# A minibinder against UPF0102 protein E3J79_02255

The target is E3J79_02255, a bacterial protein of the UPF0102 family. The site centres on a strand near its C-terminus and takes in the tail that follows, a neighbouring strand, and nearby helices and loops.

Target sequence: MITKQKALGNRGEKLVADKLEKQGFTILARNYRKQFGEIDLIASNKDLLIFVEVKLRSSNNIDLAELIVPVKQRRISAAAKAYIAEKNYTNKFCRFDVALIYTAADTPCITYIANAFYVCD

Starting binder, 94 residues: MKIKFKNKKDLKKRLKKKVDKIFKELKKKGFKKVTKKQVKEAIKQVAKDAIVWTDPPGGGSLSKEDEKEIKKIVLKILKNRVIQLLKIIIKAAQ

Backbone model:
């Protein structure tokens, strides 16, 4: 069961990454981790640097209210700031996005919310 | 990129049902200078700028129950974005 859930999570992130690439984004990092925070996907195009939180939702899971709590937003924001500093990004607008992956059937469904939250703290 | 939820008018109407809750939440957190007019204007801005898309388009094979649940989640995320926008505007005015 843990392996199945991990495999579904990896498949979900890959689907989001593939879709972003088709939209003209380059995937810069996957599972970028710091002690103080983490980001599932980091991507860019000419104008944007985006930080994406990917959440897998199984059918009938009610508690997605925990998806973007302030603590999680702060952790993503902190990791984003570290990434920007390490890579010296100076010419891009930053955006924080959320992708919800729904696996009710054999074919996953992505619901993507661009600009889902502002940088925190 | 393609919109949306149903349409921006529907999103705006759904967020407006939460005006009193948003107003109370901000006042509880110490943003005493917030007005309901500011809340309504922030809702208009978030609804105008919202970029929500699905793949497959239209949600694919999602059941109607799952579609409703996803829309609730999207609405909650965008409500929180309204709150964040208001906090930024109010702090910048100080």
């Amino acid at each position: 069961m843990i392996t199945k859930q991990k495999a579904l999570g990896n498949r979900g992130e890959k689907l989001v990454a593939d879709k972003l690439e088709k939209q003209g984004f380059t995937i810069l990092a996957r599972n970028y981790r710091k002690q103080f925070g983490e980001i599932d996907l980091i991507a860019s195009n000419k104008d944007l640097l985006i930080f994406v939180e990917v959440k897998l939702r199984s059918s009938n899971n009610i508690d997605l209210a925990e998806l973007i709590v302030p603590v999680k937003q702060r952790r993503i924001s902190a990791a984003a700031k570290a990434y920007i500093a390490e890579k010296n990004y100076t010419n891009k607008f930053c955006r924080f996005d959320v992708a919800l992956i729904y696996t009710a059937a054999d074919t996953p469904c992505i619901t993507y919310i661009a600009n889902a939250f502002y940088v925190c703290d | 990129m393609k919109i949306k939820f149903k349409n921006k008018k529907d999103l705006k109407k759904r967020l407006k049902k939460k005006v009193d809750k948003i107003f109370k939440e901000l006042k509880k957190k110490g943003f005493k200078k917030v007005t309901k007019k500011q809340v309504k204007e922030a809702i208009k801005q978030v609804a105008k700028d919202a970029i929500v898309w699905t793949d497959p388009p239209g949600g694919g094979s999602l059941s109607k129950e799952d579609e409703k649940e996803i829309k609730k989640i999207v609405l909650k995320i965008l409500k929180n974005r309204v709150i964040q926008l208001l906090k930024i505007i109010i702090k910048a005015a100080q």

In the starting model, the binder's strand, Ile51 to Asp55, pairs with the backbone of target Ile110, Tyr112 and Ala114. The binder's third helix runs across the target from Tyr102 to Tyr118.

Every structure here, like every gain, loss or neutral effect, is a computational estimate rather than a measurement. Each step mutates the template, meaning the best binder so far, and mutated residues always belong to the binder.

## The target's tail

Step 1 mutates Gln84 to Arg. The glutamine hydrogen-bonds to target Gln73 and to the backbone of Tyr118, against which it also rests. Where this mutation is made, predicted affinity slips, and the starting design remains the template. Arginine lies against target Tyr118 and Cys120 but makes neither hydrogen bond, which probably explains the loss.

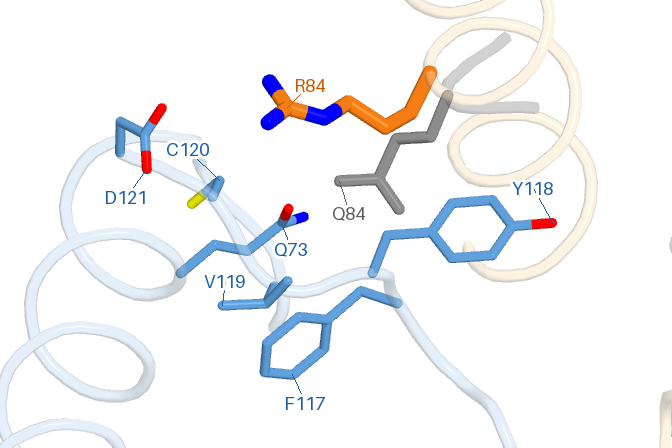
Gln84 to Arg, with the old side chain in gray, the new one in orange, and target residues including Gln73, Tyr118 and Cys120 in blue. In every panel, a dashed line is a polar contact in that particular model; a bond that most other predictions lack is treated as absent in the text.

Step 2 changes Arg81 to Lys. The arginine contacts target Asn115 and Tyr118, hydrogen-bonding to both. This variant behaves as an improved binder in the prediction and becomes the template. Lysine keeps the bond to the target's Asn115 backbone and settles against Ala116, Phe117 and Tyr118. Its slimmer tip may fit the tail well enough to outweigh the lost hydrogen bond to Tyr118.

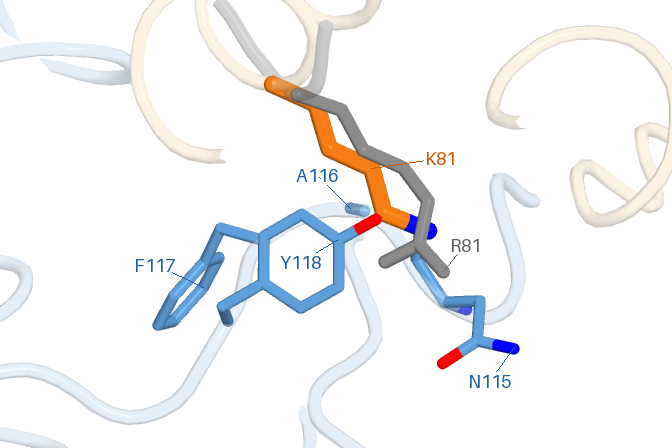
Arg81 to Lys, beside target Asn115 through Tyr118.

Step 3 combines Asp49 to Glu, Gly58 to Asp and Ile88 to Arg. Asp49 grazes target Asn115, Gly58 has no lasting partner, and Ile88 leans on target Tyr118. The three together: a better predicted binder, and the new template. Glu49 reaches target Tyr118 and hydrogen-bonds to it, Arg88 adds a bond to the target's Val119 backbone, and Asp58 stays free. The longer polar side chains plausibly secure the tail, though no single mutation can take the credit.

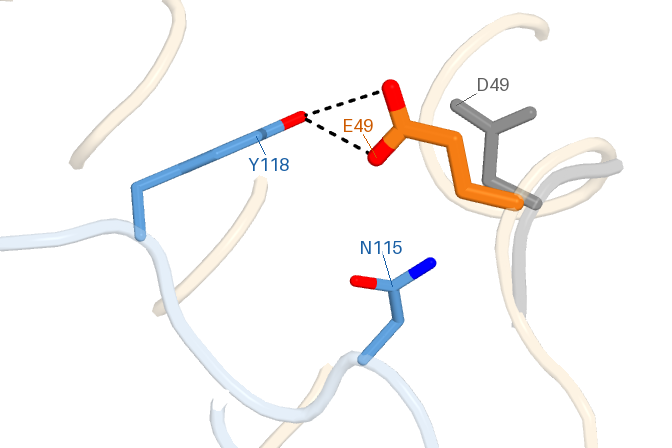
Asp49 to Glu, with target Asn115 and Tyr118.

## The binder's strand and its flanks

Step 4 pairs Ala50 to Gly with Gly59 to Ala, at positions that only brush target Ala114 and Cys109, respectively. The predicted call is worse, and the pair is dropped. Gly50 has no steady contact, Ala59 gains nothing, and binder Lys81 leaves target Ala116 and Phe117. Moving a flexible glycine from one loop to the other may disturb the strand between them.

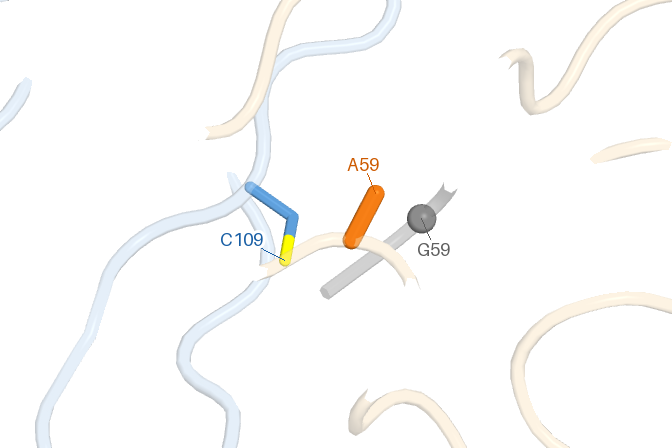
Gly59 to Ala, near target Cys109.

Step 5 makes Val52 to Ile, Leu62 to Val and Leu85 to Gln. Val52 rests on target Ile113, Leu62 on target Tyr102 and Cys109, and Leu85 on target Tyr118. With these mutations, modelled affinity falls sharply, so the template stands. All three replacements merely skim the target, and binder Arg88 loses its backbone bond. Loosening several hydrophobic contacts at once is the likely cause.

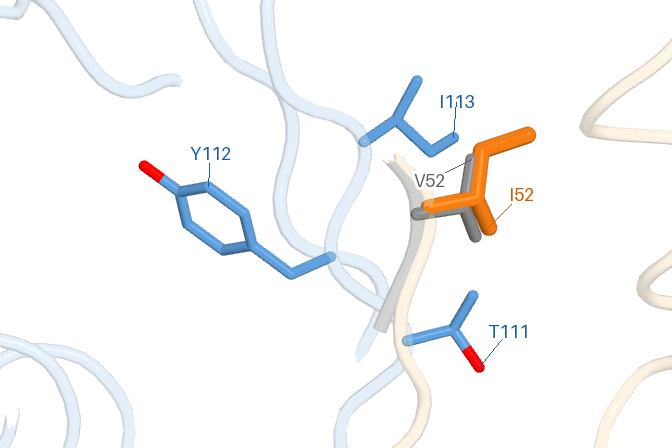
Val52 to Ile, with target Thr111, Tyr112 and Ile113.

Step 6 makes Trp53 to Tyr, Leu78 to Ile and Lys81 to Asn. Trp53 lies among target Lys19, Gln23, Ile110 and Tyr112, Leu78 grazes target Ile113, and Lys81 holds the tail. The variant is predicted to be a severely compromised binder and is discarded. It cannot be placed reliably on the target, so its contacts are unknown. Smaller side chains at 53 and 81 may weaken two anchors together.

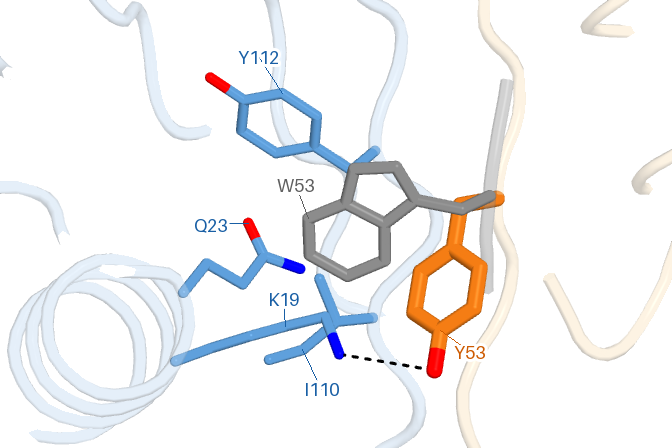
Trp53 to Tyr, with target Lys19, Gln23, Ile110 and Tyr112.

Step 7 makes Glu49 to Asp, Asp55 to Glu and Leu85 to Lys. Glu49 and Leu85 touch target Tyr118, while Asp55 forms a salt bridge with target Lys19 and a backbone bond with Ile110. This set: a worse binder by computation, not retained. Glu55 and Lys85 keep their predecessors' contacts, but Asp49 lets go of the tyrosine. Packing on target Tyr102, Cys109 and Thr111 also diminishes, so either end of the interface could be responsible.

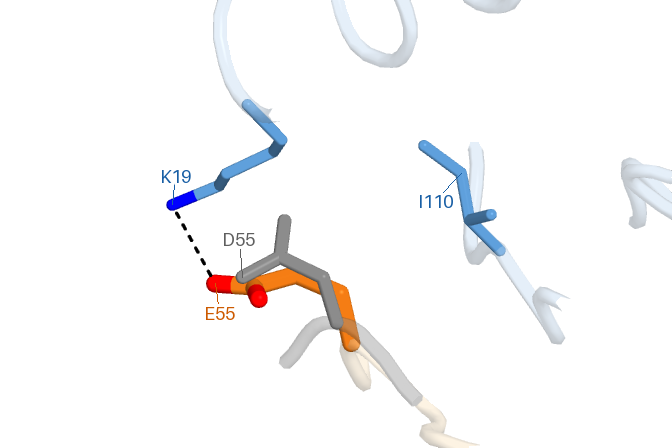
Asp55 to Glu, with target Lys19 and Ile110.

## From target Tyr102 to Tyr118

Step 8 joins Glu49 to Leu with Gln84 to Gly. Both original residues hydrogen-bond to target Tyr118, and Gln84 also bonds to target Gln73. The computed call is far worse, and the template is unchanged. No dependable bound arrangement emerges. Neither replacement can form side-chain hydrogen bonds, and glycine may also destabilize the helix.

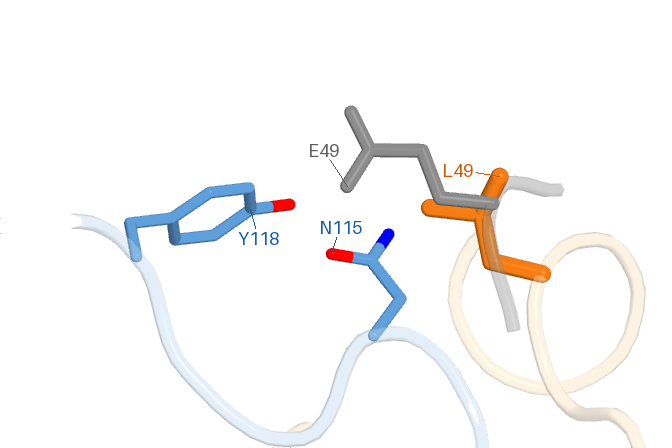
Glu49 to Leu, with target Asn115 and Tyr118.

Step 9 makes Ile51 to Glu, Lys76 to Ile and Arg88 to Ile. Ile51 pairs with target Ala114, Lys76 forms a salt bridge with target Glu66, and Arg88 engages target Tyr118 and Val119. Where these are made, expected affinity is roughly preserved, and the template stays. Glu51 keeps the backbone bond, which needs no particular side chain. Ile76 meets target Ala65, while Ile88 disengages. The lost contacts are either dispensable or offset by the other changes.

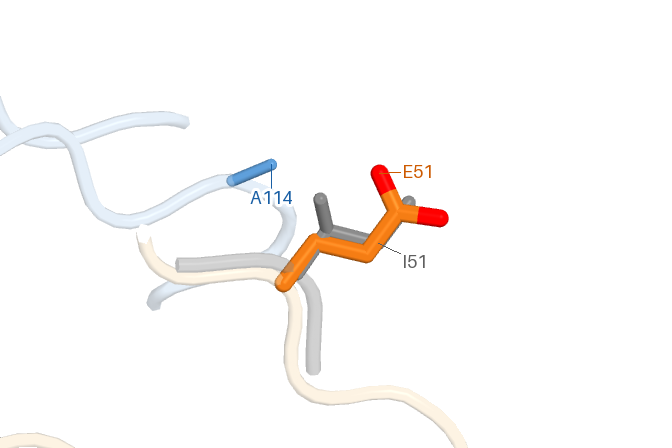
Ile51 to Glu, opposite target Ala114.

Step 10 makes Ser61 to Asp, Ile70 to Leu and Gln84 to Leu. Ser61 brushes target Ala105 and Thr107, Ile70 sits on target Tyr102 and Thr111, and Gln84 links target Gln73 with Tyr118. The variant is modelled as a badly compromised binder and is set aside. Asp61 finds no partner, and both leucines make only glancing contact. Losing the glutamine's bonds probably hurts, as in step 1, and poorer packing at 70 may add to it.

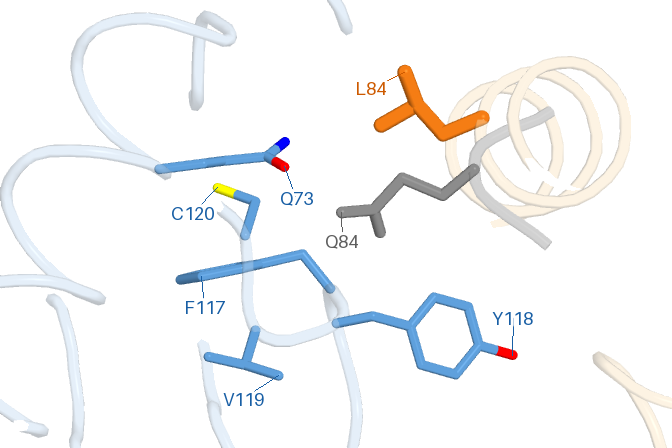
Gln84 to Leu, with target Gln73 and Phe117 through Cys120.

Step 11 changes only Asp55, the partner of target Lys19 and Ile110, to Glu. This mutation alone: a worse predicted binder, not kept. The salt bridge and backbone bond survive, but binder Thr54, Pro56 and Leu62 lose packing on target Thr111, Cys109 and Tyr102, as in step 7. Despite new contacts with target Thr107 and Thr111, the extra methylene seems to shift the strand and loop unfavorably.

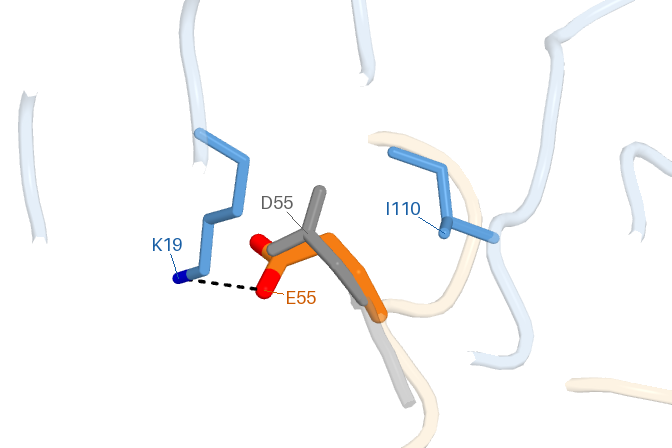
Asp55 to Glu, beside target Lys19 and Ile110.

Step 12 makes Glu49 to Arg, Ile51 to Val and Asp66 to Gly. The original residues contact target Tyr118, Ala114 and Tyr102, respectively. The predicted call is far worse, and none is carried forward. Val51 keeps its backbone bond and adds packing, but Arg49 has no stable partner and Gly66 hardly reaches the target. A weaker hold on both tyrosines is a plausible reason.

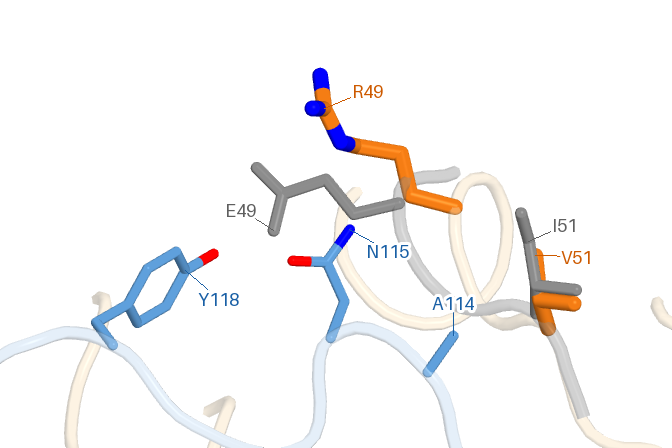
Ile51 to Val and Glu49 to Arg, with target Ala114, Asn115 and Tyr118.

Step 13 mutates Glu49 to Tyr, replacing a hydrogen-bond partner of target Tyr118. With this single mutation, predicted affinity drops steeply, and the glutamate stays. Tyr49 makes no lasting contact, and binder Trp53, Thr54 and Asp55 each lose some packing, although the third helix gains some. Aspartate and arginine also fail to engage from here, suggesting that glutamate supplies both suitable reach and a suitable acceptor.

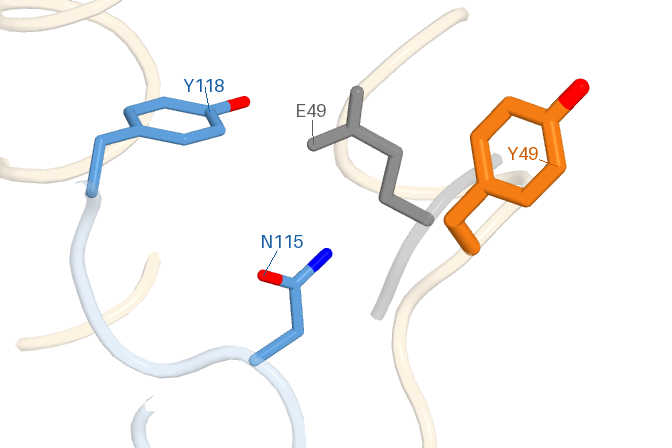
Glu49 to Tyr, with target Asn115 and Tyr118.

## The middle of the third helix

Step 14 mutates Val74, which rests on target Ile113, to Ile. The variant behaves computationally as a binder equivalent to the template, which is retained. Isoleucine touches the same residue, so this spot apparently has room for another carbon without rewarding it.

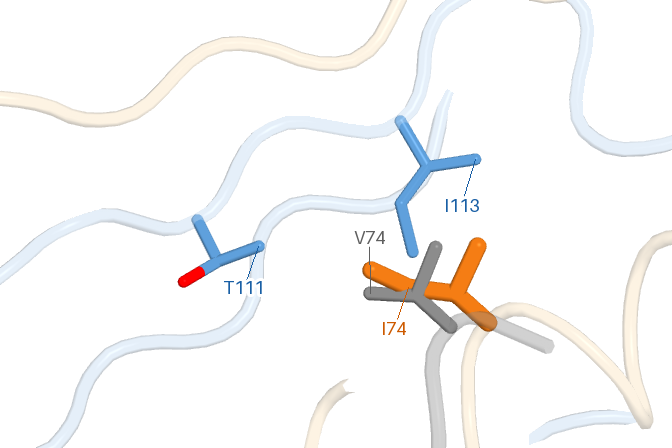
Val74 to Ile, with target Thr111 and Ile113.

Step 15 combines Ser61 to Ala and Lys76 to Glu. The serine skims target Ala105 and Thr107, and the lysine pairs with target Glu66. The two together: essentially no change in predicted binding, and no change of template. Ala61 remains marginal and Glu76 has no steady partner. Binder Glu69 loses its salt bridge to target Arg57 but gains contact with target Ile62. As in step 9, the salt bridge from position 76 appears to matter little.

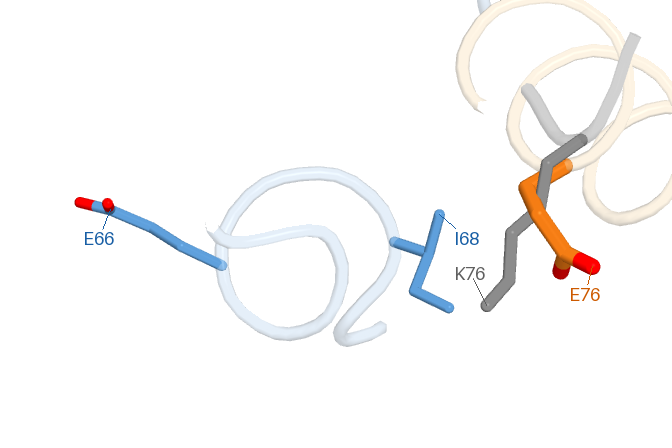
Lys76 to Glu, near target Glu66 and Ile68.

Step 16 combines Ala50 to Ser and Ile77 to Val. Ala50 lightly touches target Ala114, and Ile77 lies against target Ala116. The computed call is better, and this design becomes the template. Ser50 hydrogen-bonds to the target's Asn115 backbone, and Val77 sits on target Ile113. Binder Lys81 adds a bond to target Asn115, and binder Asp55 regains packing on target Ile110. The new hydroxyl, the smaller hydrophobic group or both may seat the binder more closely.

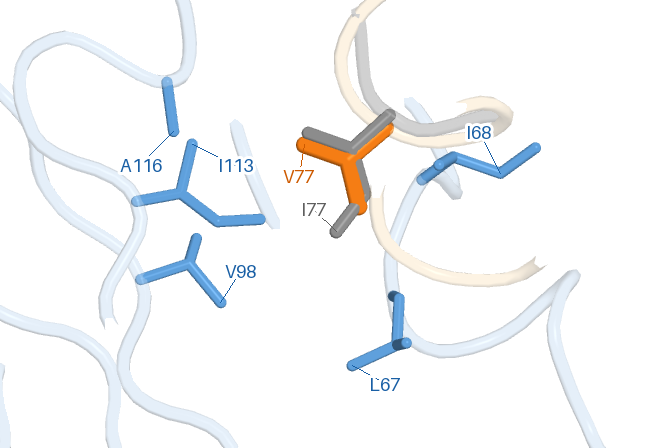
Ile77 to Val, among target Leu67, Ile68, Val98, Ile113 and Ala116.

## The loop after the strand and the adjoining helix

Step 17 makes Thr35 to Ser and Pro57 to Leu, at loop positions with no regular target contact. Where both are made, modelled affinity falls a long way, and neither is kept. Ser35 remains free, while Leu57 reaches target Leu15 and Ile110 and forms a backbone bond with Pro108. However, binder Trp53, Thr54 and Asp55 lose packing, so the new contacts may come at the strand's expense.

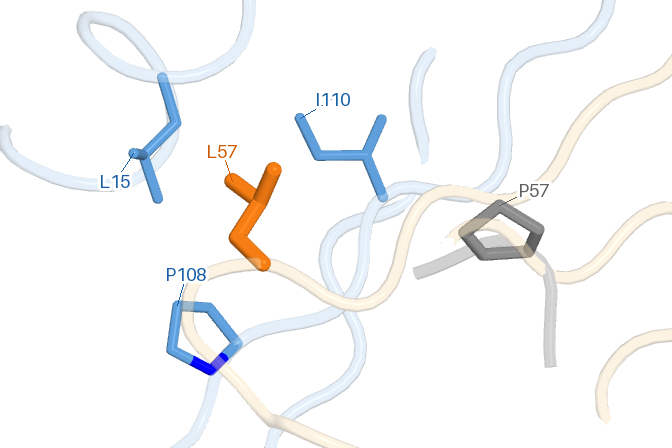
Pro57 to Leu, with the old binder laid onto the new pose, near target Leu15, Pro108 and Ile110.

Step 18 makes Ile51 to Glu and Pro57 to Leu. Ile51 pairs with the target's Ala114 backbone, and Pro57 has no steady partner. This variant is predicted to be a compromised binder, so the template holds. Glu51 preserves the pairing, Leu57 contacts target Leu15 and Pro108 through Ile110, and binder Asp58 gains a salt bridge to target Arg11. Yet binder Trp53 and Asp55 again lose packing. Leu57 is the shared suspect, though it is never tested alone.

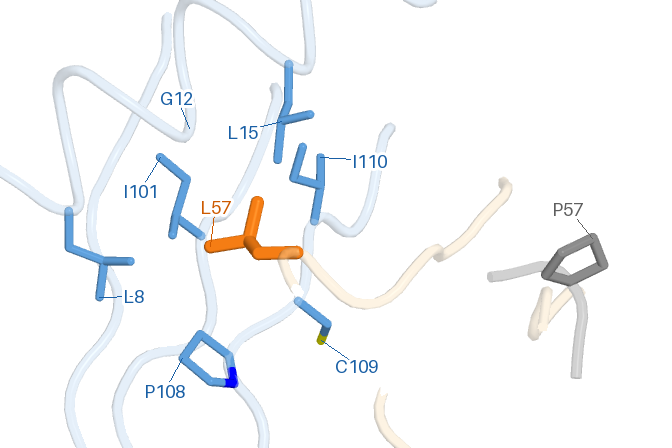
Pro57 to Leu, with the old binder laid onto the new pose, among target residues including Leu15 and Pro108 through Ile110.

Step 19 makes Asp66 to Asn and Lys76 to Ile. Asp66 rests on target Tyr102, while Lys76 has no stable contact in this template. This pair: no appreciable change in expected binding, and it is not adopted. Asn66 stays on the tyrosine, suggesting that the charge is unnecessary. Ile76 meets target Leu64 and Ile68, a gain perhaps offset as binder Trp53 and Asp55 lose packing on target Ile110.

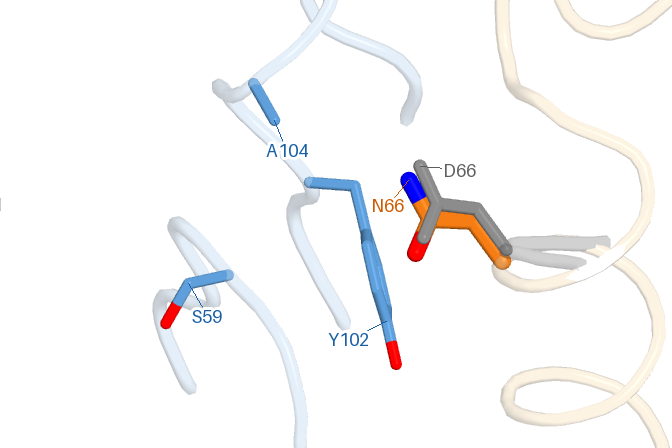
Asp66 to Asn, with target Ser59, Tyr102 and Ala104.

## The whole interface

The best design is the template from step 16, predicted to bind far better than the start and with a confidently modelled interface. It carries Asp49 to Glu, Ala50 to Ser, Gly58 to Asp, Ile77 to Val, Arg81 to Lys and Ile88 to Arg.

Final binder: MKIKFKNKKDLKKRLKKKVDKIFKELKKKGFKKVTKKQVKEAIKQVAKESIVWTDPPDGGSLSKEDEKEIKKIVLKVLKNKVIQLLKRIIKAAQ

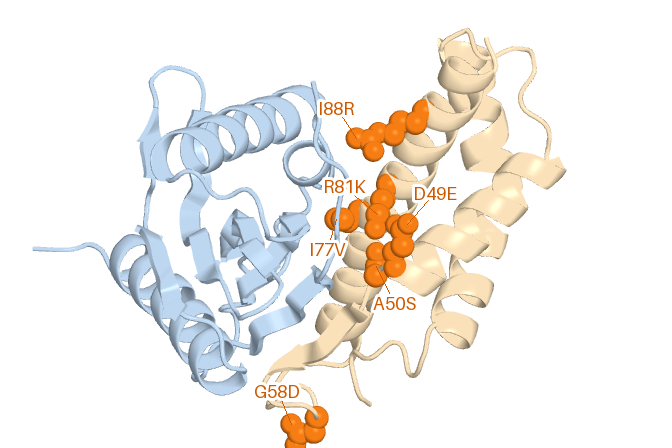
The final complex, with the target in pale blue, the binder in pale orange, and side chains that differ from the start as orange spheres.

The predictions favor a binder that surrounds the target's tail, especially Asn115 and Tyr118, with hydrogen-bonding side chains. Single mutations support glutamate at binder position 49, lysine at 81 and glutamine at 84. Ser50, Leu85 and Arg88 have support only from combined mutations, and Arg88 is lost in one combination without evident cost.

Along the target's strand, the models favor backbone pairing from binder residues 51 to 55, with tryptophan at 53 and the short acid aspartate at 55 facing target Lys19. Hydrophobic side chains at binder positions 62, 70, 74 and 77 cover target Tyr102, Cys109, Thr111 and Ile113. Binder positions 51 and 76 look tolerant, and 74 accepts valine or isoleucine.

The predictions argue against replacing binder Glu49 or Gln84, lengthening Asp55, or loosening the hydrophobic cover. They also disfavor designs with leucine in place of binder Pro57, where added loop contacts come with lost packing along the strand.